The starting design is a 72-residue helical minibinder with no reliably predicted way of sitting on its target, a ribosomal protein N-acetylase (an acetyltransferase) from Alphaproteobacteria. All structures and binding effects here are computed rather than measured, and could be mistaken.

The target, possibly one domain of the protein: MSFPPAKIESSRLFLRRAQLRDASAIFDGYGHDAEVIRYLSWHSHQSIKDTRDYLRQVKEDWDQGKSYTYAICLEKDSPLIGMVMMRVRDERATFGYAMGRNYWGKGYVPEALSTLIDLALAQPDIWRAEAYCDVENISSARVMEKVGMTYEGVLRRWTRHPNVSDAPRDCLMYSKVK

The starting binder: DEEERSEEKRELKEDYNPQADILLAYMQRLQERARNSSDPEEIEQARERFEQALASFLQAVERYQQQLAEID

Predicted complex (target, then binder):
Amino acid sequence: MSFPPAKIESSRLFLRRAQLRDASAIFDGYGHDAEVIRYLSWHSHQSIKDTRDYLRQVKEDWDQGKSYTYAICLEKDSPLIGMVMMRVRDERATFGYAMGRNYWGKGYVPEALSTLIDLALAQPDIWRAEAYCDVENISSARVMEKVGMTYEGVLRRWTRHPNVSDAPRDCLMYSKVK
Amino acid sequence: DEEERSEEKRELKEDYNPQADILLAYMQRLQERARNSSDPEEIEQARERFEQALASFLQAVERYQQQLAEID
Repeated sequence: MSFPPAKIESSRLFLRRAQLRDASAIFDGYGHDAEVIRYLSWHSHQSIKDTRDYLRQVKEDWDQGKSYTYAICLEKDSPLIGMVMMRVRDERATFGYAMGRNYWGKGYVPEALSTLIDLALAQPDIWRAEAYCDVENISSARVMEKVGMTYEGVLRRWTRHPNVSDAPRDCLMYSKVK
Repeated sequence: DEEERSEEKRELKEDYNPQADILLAYMQRLQERARNSSDPEEIEQARERFEQALASFLQAVERYQQQLAEID
């Protein structure tokens, strides 16, 4: 079985590669929702064309092994409600996610993230799963705690969150190791 | 111009049609599931998911109409 698999099932979710046909679901669901995108690494999408361009990059990144973006769905053949992303570099897997506001508070992100983390750590050459969030993003920190990740500390001026500040942001680092 | 606006409208429809098709088919399956199931938990889940899908469908229609008006 190749890693990462193109399709994954968990107890309540169906994960599949994000595709161009997801453009309107992403754009309408959170592509320009200030609350959803506040701590993401990309600017608000001004039109659905921006979302299509993003998805073309997502496909190319997956095909090149640079990054793997999954659509989160409630079941097979249902609409995208969020995304979970994984990047493998060296012996580490780094994770991120976004969830449409109407689906917050139902445990979907912890389930999707836990499923991908378990798959990554099952690989013989991946020793560490990690995720980080803006120091002000308490909801994301709680998600990482729910999936059993260990808080490791603050990464100062770690990355940009363009919807928060023009300067790089301090982030909380969490990990899970095998 | 009018030809450019017509092309923009066509592209907008092509972006939204797949989501609309998926949502309508999904809502139909959820209605059938709720109608035909004898499991109260399955019925409640199907109804909740139907309401969420309906909200998403109405939001998509509203967004489509807003963008269409901006082209005109």

Each mutant is made from, and compared with, the best design so far, the incumbent.

## Phenylalanine at 15

Binder D15, on helix 1, has no assignable partners yet. Is D to F at position 15 bad news for binding? No, the prediction is good news, and this mutant becomes the incumbent.

F15 nestles against target A23, S24, F27, I48, T51 and R52. This partly greasy patch probably suits an aromatic ring better than a carboxylate, which is costly to bury.

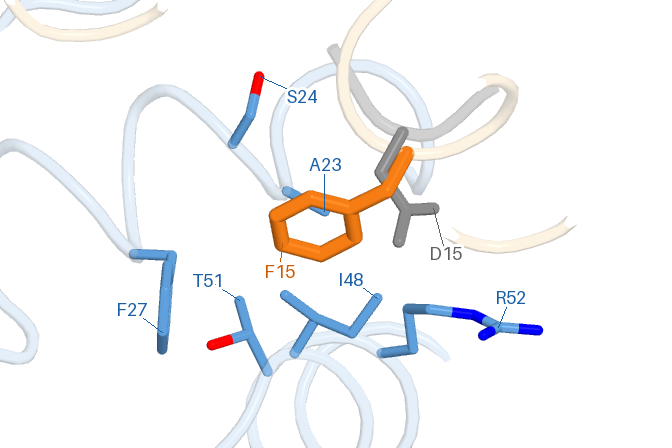
D to F at position 15, with the old side chain gray, the new one orange, and target A23, S24, F27, I48, T51 and R52 blue. Dashes in these pictures mark polar contacts in a single prediction; the discussion ignores those that don't recur across predictions.

## Tryptophan at 29

Binder R29, on helix 1, hydrogen-bonds to the backbone of target D77. Is R to W at position 29 positive, negative or null for affinity? Strongly negative, by prediction.

The binder no longer docks convincingly. A rigid indole probably cannot replace arginine's flexible reach to that loop.

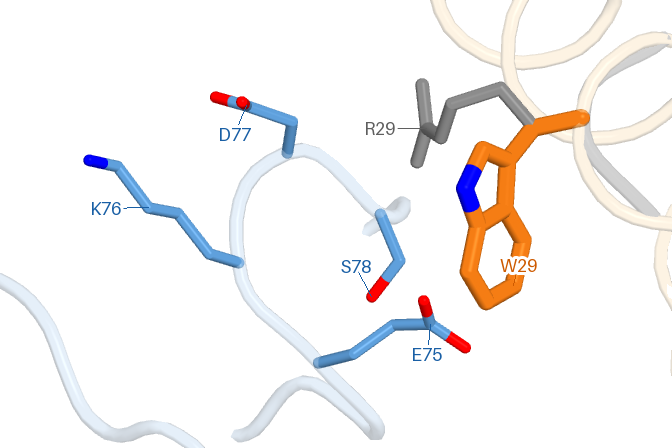
R to W at position 29, overlaid on the earlier pose, with target E75, K76, D77 and S78.

## Glutamine at 33

A turn along, binder R33 forms a salt bridge with target E75. Does R to Q at position 33 tighten or loosen binding? It is predicted to loosen it.

Q33 finds no lasting partner, and binder Y26 loses its hydrogen bond to E75. Although binder R29 now pairs with E75, the charge at 33 seems worth keeping.

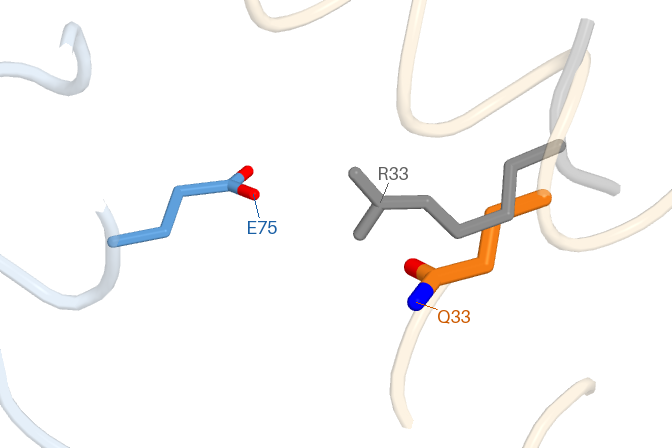
R to Q at position 33, with target E75.

## Arginine at 19

Binder Q19, on helix 1, rests against target A25. After Q to R at position 19, does the binder hold on more or less avidly? Less avidly, the prediction says.

The pose changes: R19 lies against target L74 and E75, pairs with E75's charge and hydrogen-bonds to the R12 and L74 backbones. These attractive contacts may come at the expense of a better overall fit.

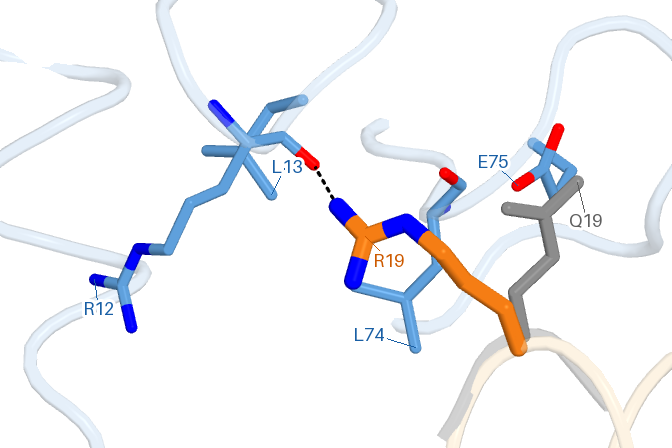
Q to R at position 19, the old binder overlaid on the new pose, with target R12, L13, L74 and E75.

## Alanine at 23

Binder L23, on helix 1, presses against target P79. What is the consequence of L to A at position 23? Greatly enhanced predicted binding, and a new incumbent.

A23 only grazes P79, while binder Q19 meets target D22, binder I22 meets target S78, and binder R29 pairs with target E75. Hydrogen bonds from binder Y26 and R63 disappear. Plausibly, leucine's bulk keeps the helix from settling against the loop.

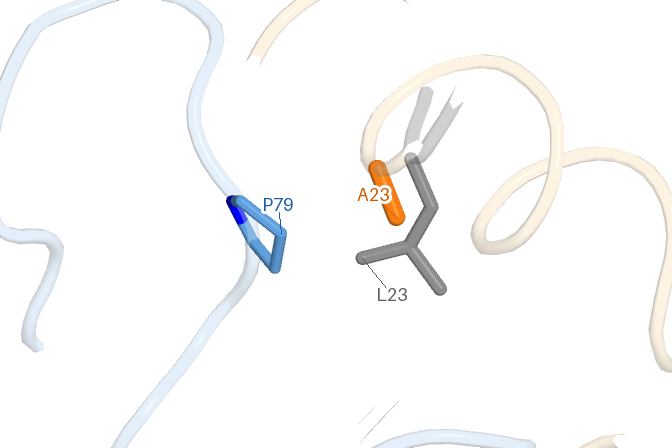
L to A at position 23, with target P79.

## Tyrosine at 60

On helix 2, binder A60 just brushes target D28. Is A to Y at position 60 bad news? Yes, predicted binding weakens.

Y60 merely skims target S24 and D28, and binder Q19 loses touch with target D22. The ring apparently adds bulk without useful packing.

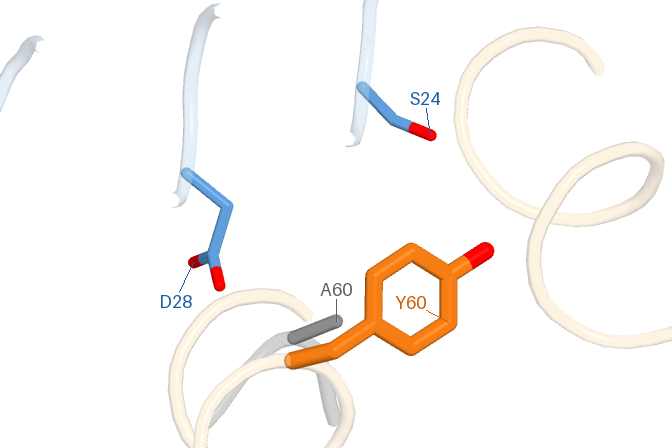
A to Y at position 60, with target S24 and D28.

## Isoleucine at 52

Binder Q52, on helix 2, leans on target Y103 and hydrogen-bonds to it through its own backbone. How does Q to I at position 52 rate for affinity? Positive, as computed, so it is carried forward.

I52 sits against target N102 and Y103, where a nonpolar side chain likely suits the tyrosine ring. Binder Q19 also gains packing with target R21 and hydrogen bonds to S24, though binder F15 and Y16 give up some contact.

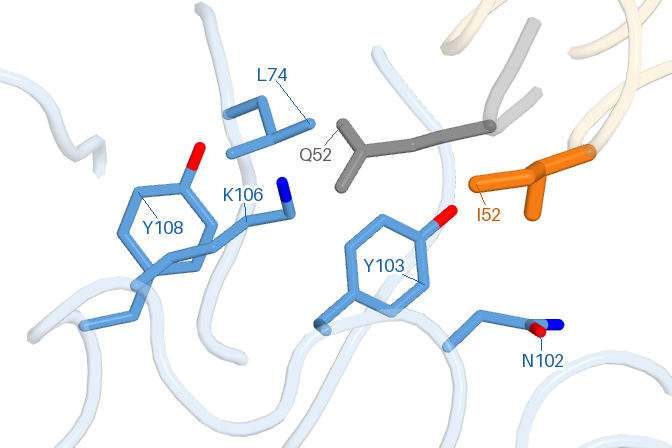
Q to I at position 52, with target L74, N102, Y103, K106 and Y108.

## Threonine at 22

Binder I22, on helix 1, fits against target R21, S78 and P79. With I to T at position 22, is binding tighter or looser? Much looser, according to the prediction.

T22 touches target D77 instead, and binder R29 trades its salt bridge with E75 for one with D77. Threonine is probably too small and polar to hold this loop as isoleucine does.

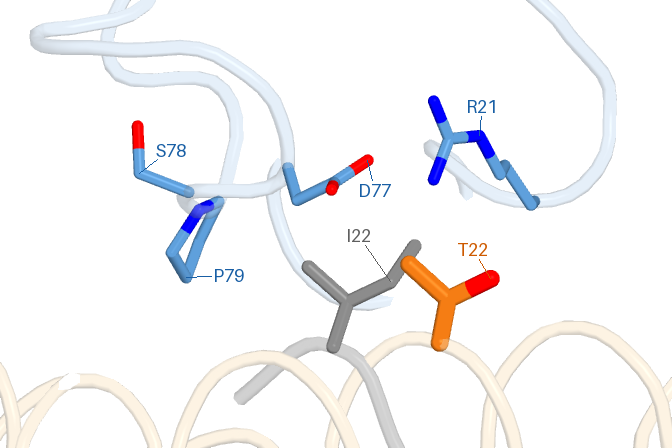
I to T at position 22, with target R21, D77, S78 and P79.

## Tryptophan at 63

Binder R63, on helix 2, lies along target F27 and I48, hydrogen-bonds to S24 and forms a salt bridge with D28. Does R to W at position 63 make binding more or less avid? Far less avid, as modelled.

W63 rests on target H32 instead, and binder Q19 and R49 lose hydrogen bonds. Tryptophan offers nonpolar surface, but this site seems to want arginine's charged tip too.

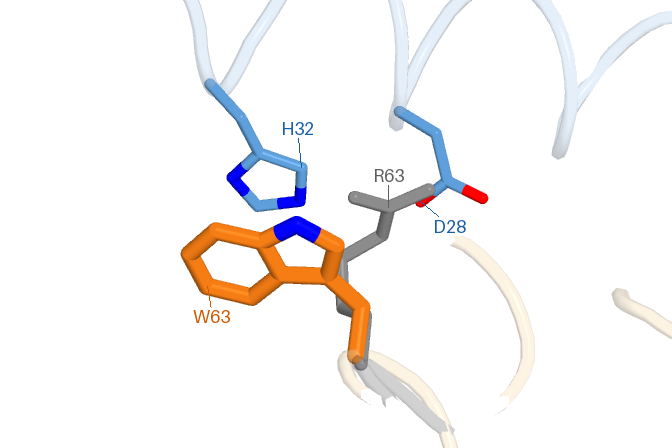
R to W at position 63, the old binder overlaid on the new pose, with target D28 and H32.

## Asparagine at 49

Binder R49, on helix 2, contacts target L74 and hydrogen-bonds to Y108. What follows from R to N at position 49? Essentially unaltered predicted binding, so the incumbent stays.

N49 scarcely reaches target L74 and Y103. The arginine's contacts apparently contribute little, perhaps because water competes for the hydrogen bond.

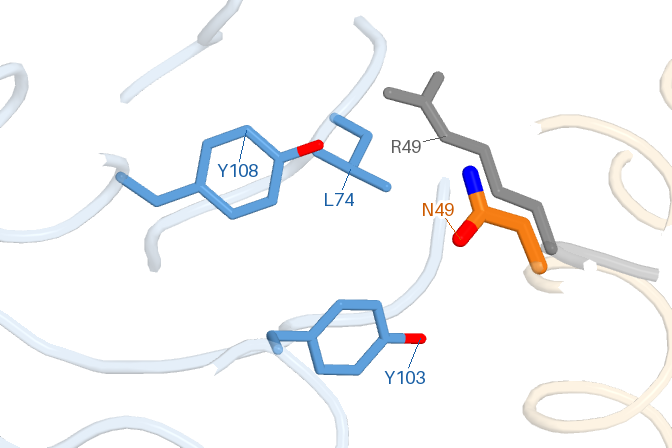
R to N at position 49, with target L74, Y103 and Y108.

## Alanine at 63

Binder R63 still engages target S24, F27, D28 and I48. Is R to A at position 63 bad news? Yes, binding is expected to suffer.

A63 hardly touches D28, and binder Q19 loses its hydrogen bonds to S24. With both small and large replacements falling short, arginine's own chemistry probably matters here.

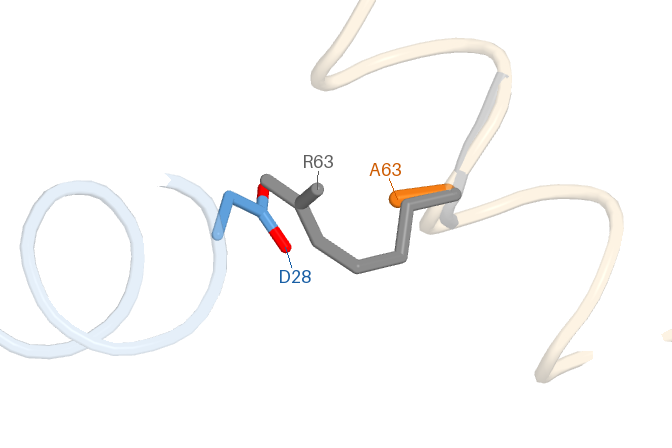
R to A at position 63, the old binder overlaid on the new pose, with target D28.

## Positions 35, 60 and 66

This mutant combines R to E at position 35, A to M at position 60 and Q to A at position 66. Binder R35 (helix 1) and Q66 (helix 2) have no stable target partners, while A60 grazes target S24 and D28. Is the trio positive, negative or null? Positive for predicted affinity, and all three join the incumbent.

M60 settles onto S24, while E35 and A66 remain unengaged. Flexible methionine may fit where tyrosine does not, but no mutation here can be credited alone.

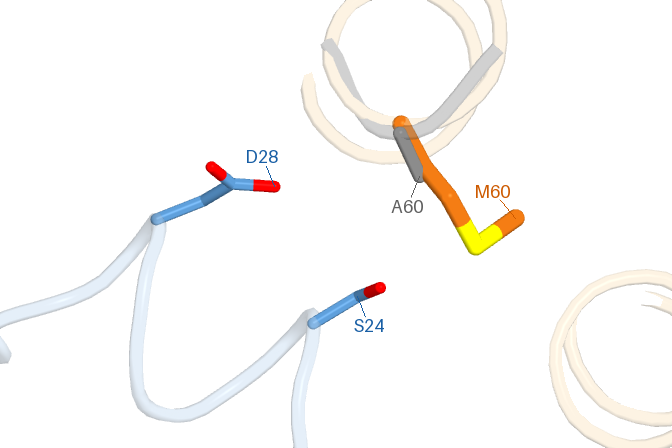
A to M at position 60, with target S24 and D28.

## Tyrosine at 57

Binder F57, on helix 2, makes no persistent target contact. Does F to Y at position 57 tighten or loosen binding? Neither; it is predicted to bind about as well, and the incumbent stays.

Y57 is also off the interface, which likely explains the indifference.

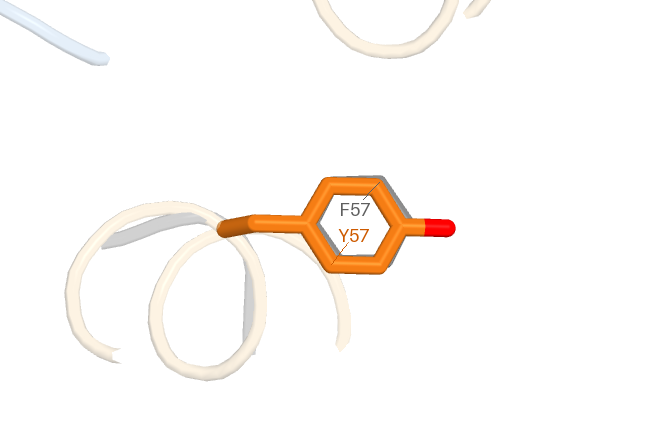
F to Y at position 57, with no target residue close enough to draw.

## Tyrosine at 15

Binder F15 now nestles among target L20, A23, I48 and R52. After F to Y at position 15, is binding more or less avid? Far less avid, by prediction.

Y15 occupies much the same patch and hydrogen-bonds to the backbone of target A23, but binder Q19 loses its bonds to target S24, and binder I22 leaves target R21. Accommodating the hydroxyl may pull the helix out of position.

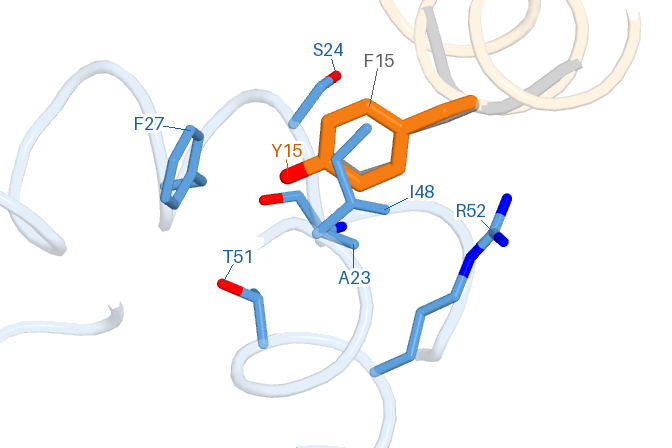
F to Y at position 15, the old binder overlaid on the new pose, with target A23, S24, F27, I48, T51 and R52.

## Positions 16, 29 and 49

Here Y to F at position 16 joins R to F at positions 29 and 49. Binder Y16, on helix 1, brushes target S24 and I48; R29 bonds to target E75 and the K76 and D77 backbones; R49 meets target L74 and Y108. What is the consequence? Sharply reduced predicted binding.

No dependable pose remains. Given the earlier tryptophan result, losing R29 is a reasonable suspect, though the effects cannot be separated.

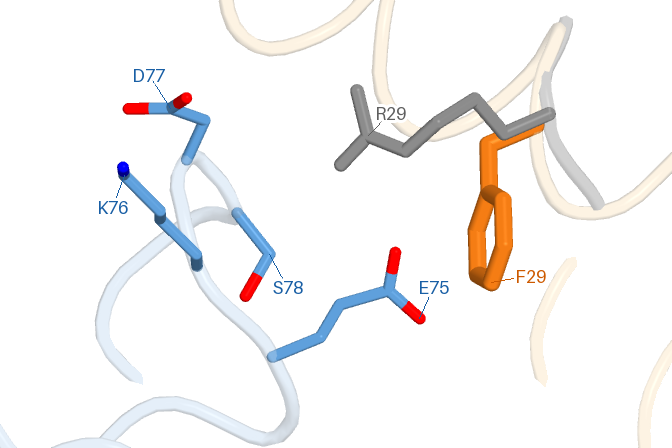
R to F at position 29, overlaid on the earlier pose, with target E75, K76, D77 and S78.

## Positions 22, 33 and 52

This mutant has I to M at position 22, R to M at position 33 and I to L at position 52. Binder I22 touches target R21, S78 and P79; R33 pairs with target E75; I52 meets target N102 and Y103. Is the combination bad news? Yes, very bad for predicted binding.

The binder's placement becomes uncertain. The lost charge and altered side-chain shapes could each contribute, but there are no contacts to settle it.

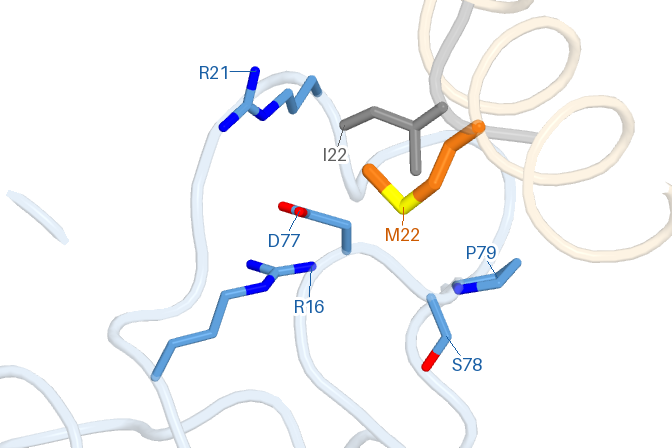
I to M at position 22, with target R16, R21, D77, S78 and P79.

## What this target wants

The best design carries the new residues F15, A23, E35, I52, M60 and A66. It has a confidently modelled interface and is predicted to bind far better than the start.

Its sequence: DEEERSEEKRELKEFYNPQADIALAYMQRLQERAENSSDPEEIEQARERFEIALASFLQMVERYQAQLAEID

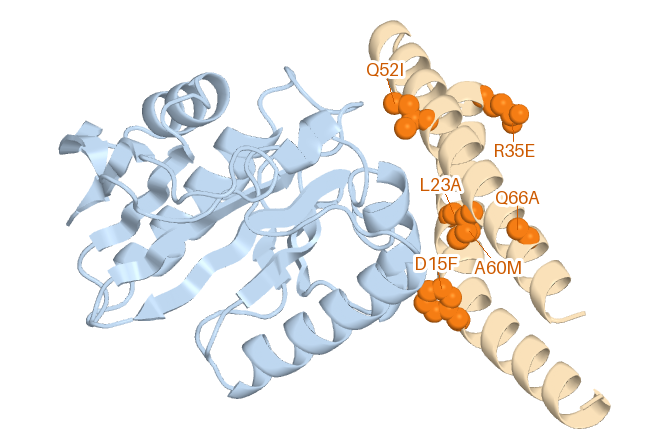
The final complex, with the target pale blue, the binder pale orange and side chains that differ from the start as orange spheres.

On binder helix 1, the predictions favor phenylalanine at 15 against target L20, A23, I48 and R52, and glutamine at 19 for hydrogen bonds to target S24. Near target S78 and P79, where binder Y26 also rests, they favor isoleucine at 22 and a small residue at 23. Arginines at 29 and 33 complement target E75.

On helix 2, they favor isoleucine at 52 against target Y103, arginine at 63 spanning target S24, F27, D28 and I48, and possibly methionine at 60. Binder E48 pairs with target K106 and binder Q59 touches target D28, though neither is tested. Positions 49 and 57 each tolerate the single substitution tried.

The predictions argue against replacing the arginines at 29, 33 or 63, and against tyrosine at 15 or 60, arginine at 19, threonine at 22 and leucine's bulk at 23.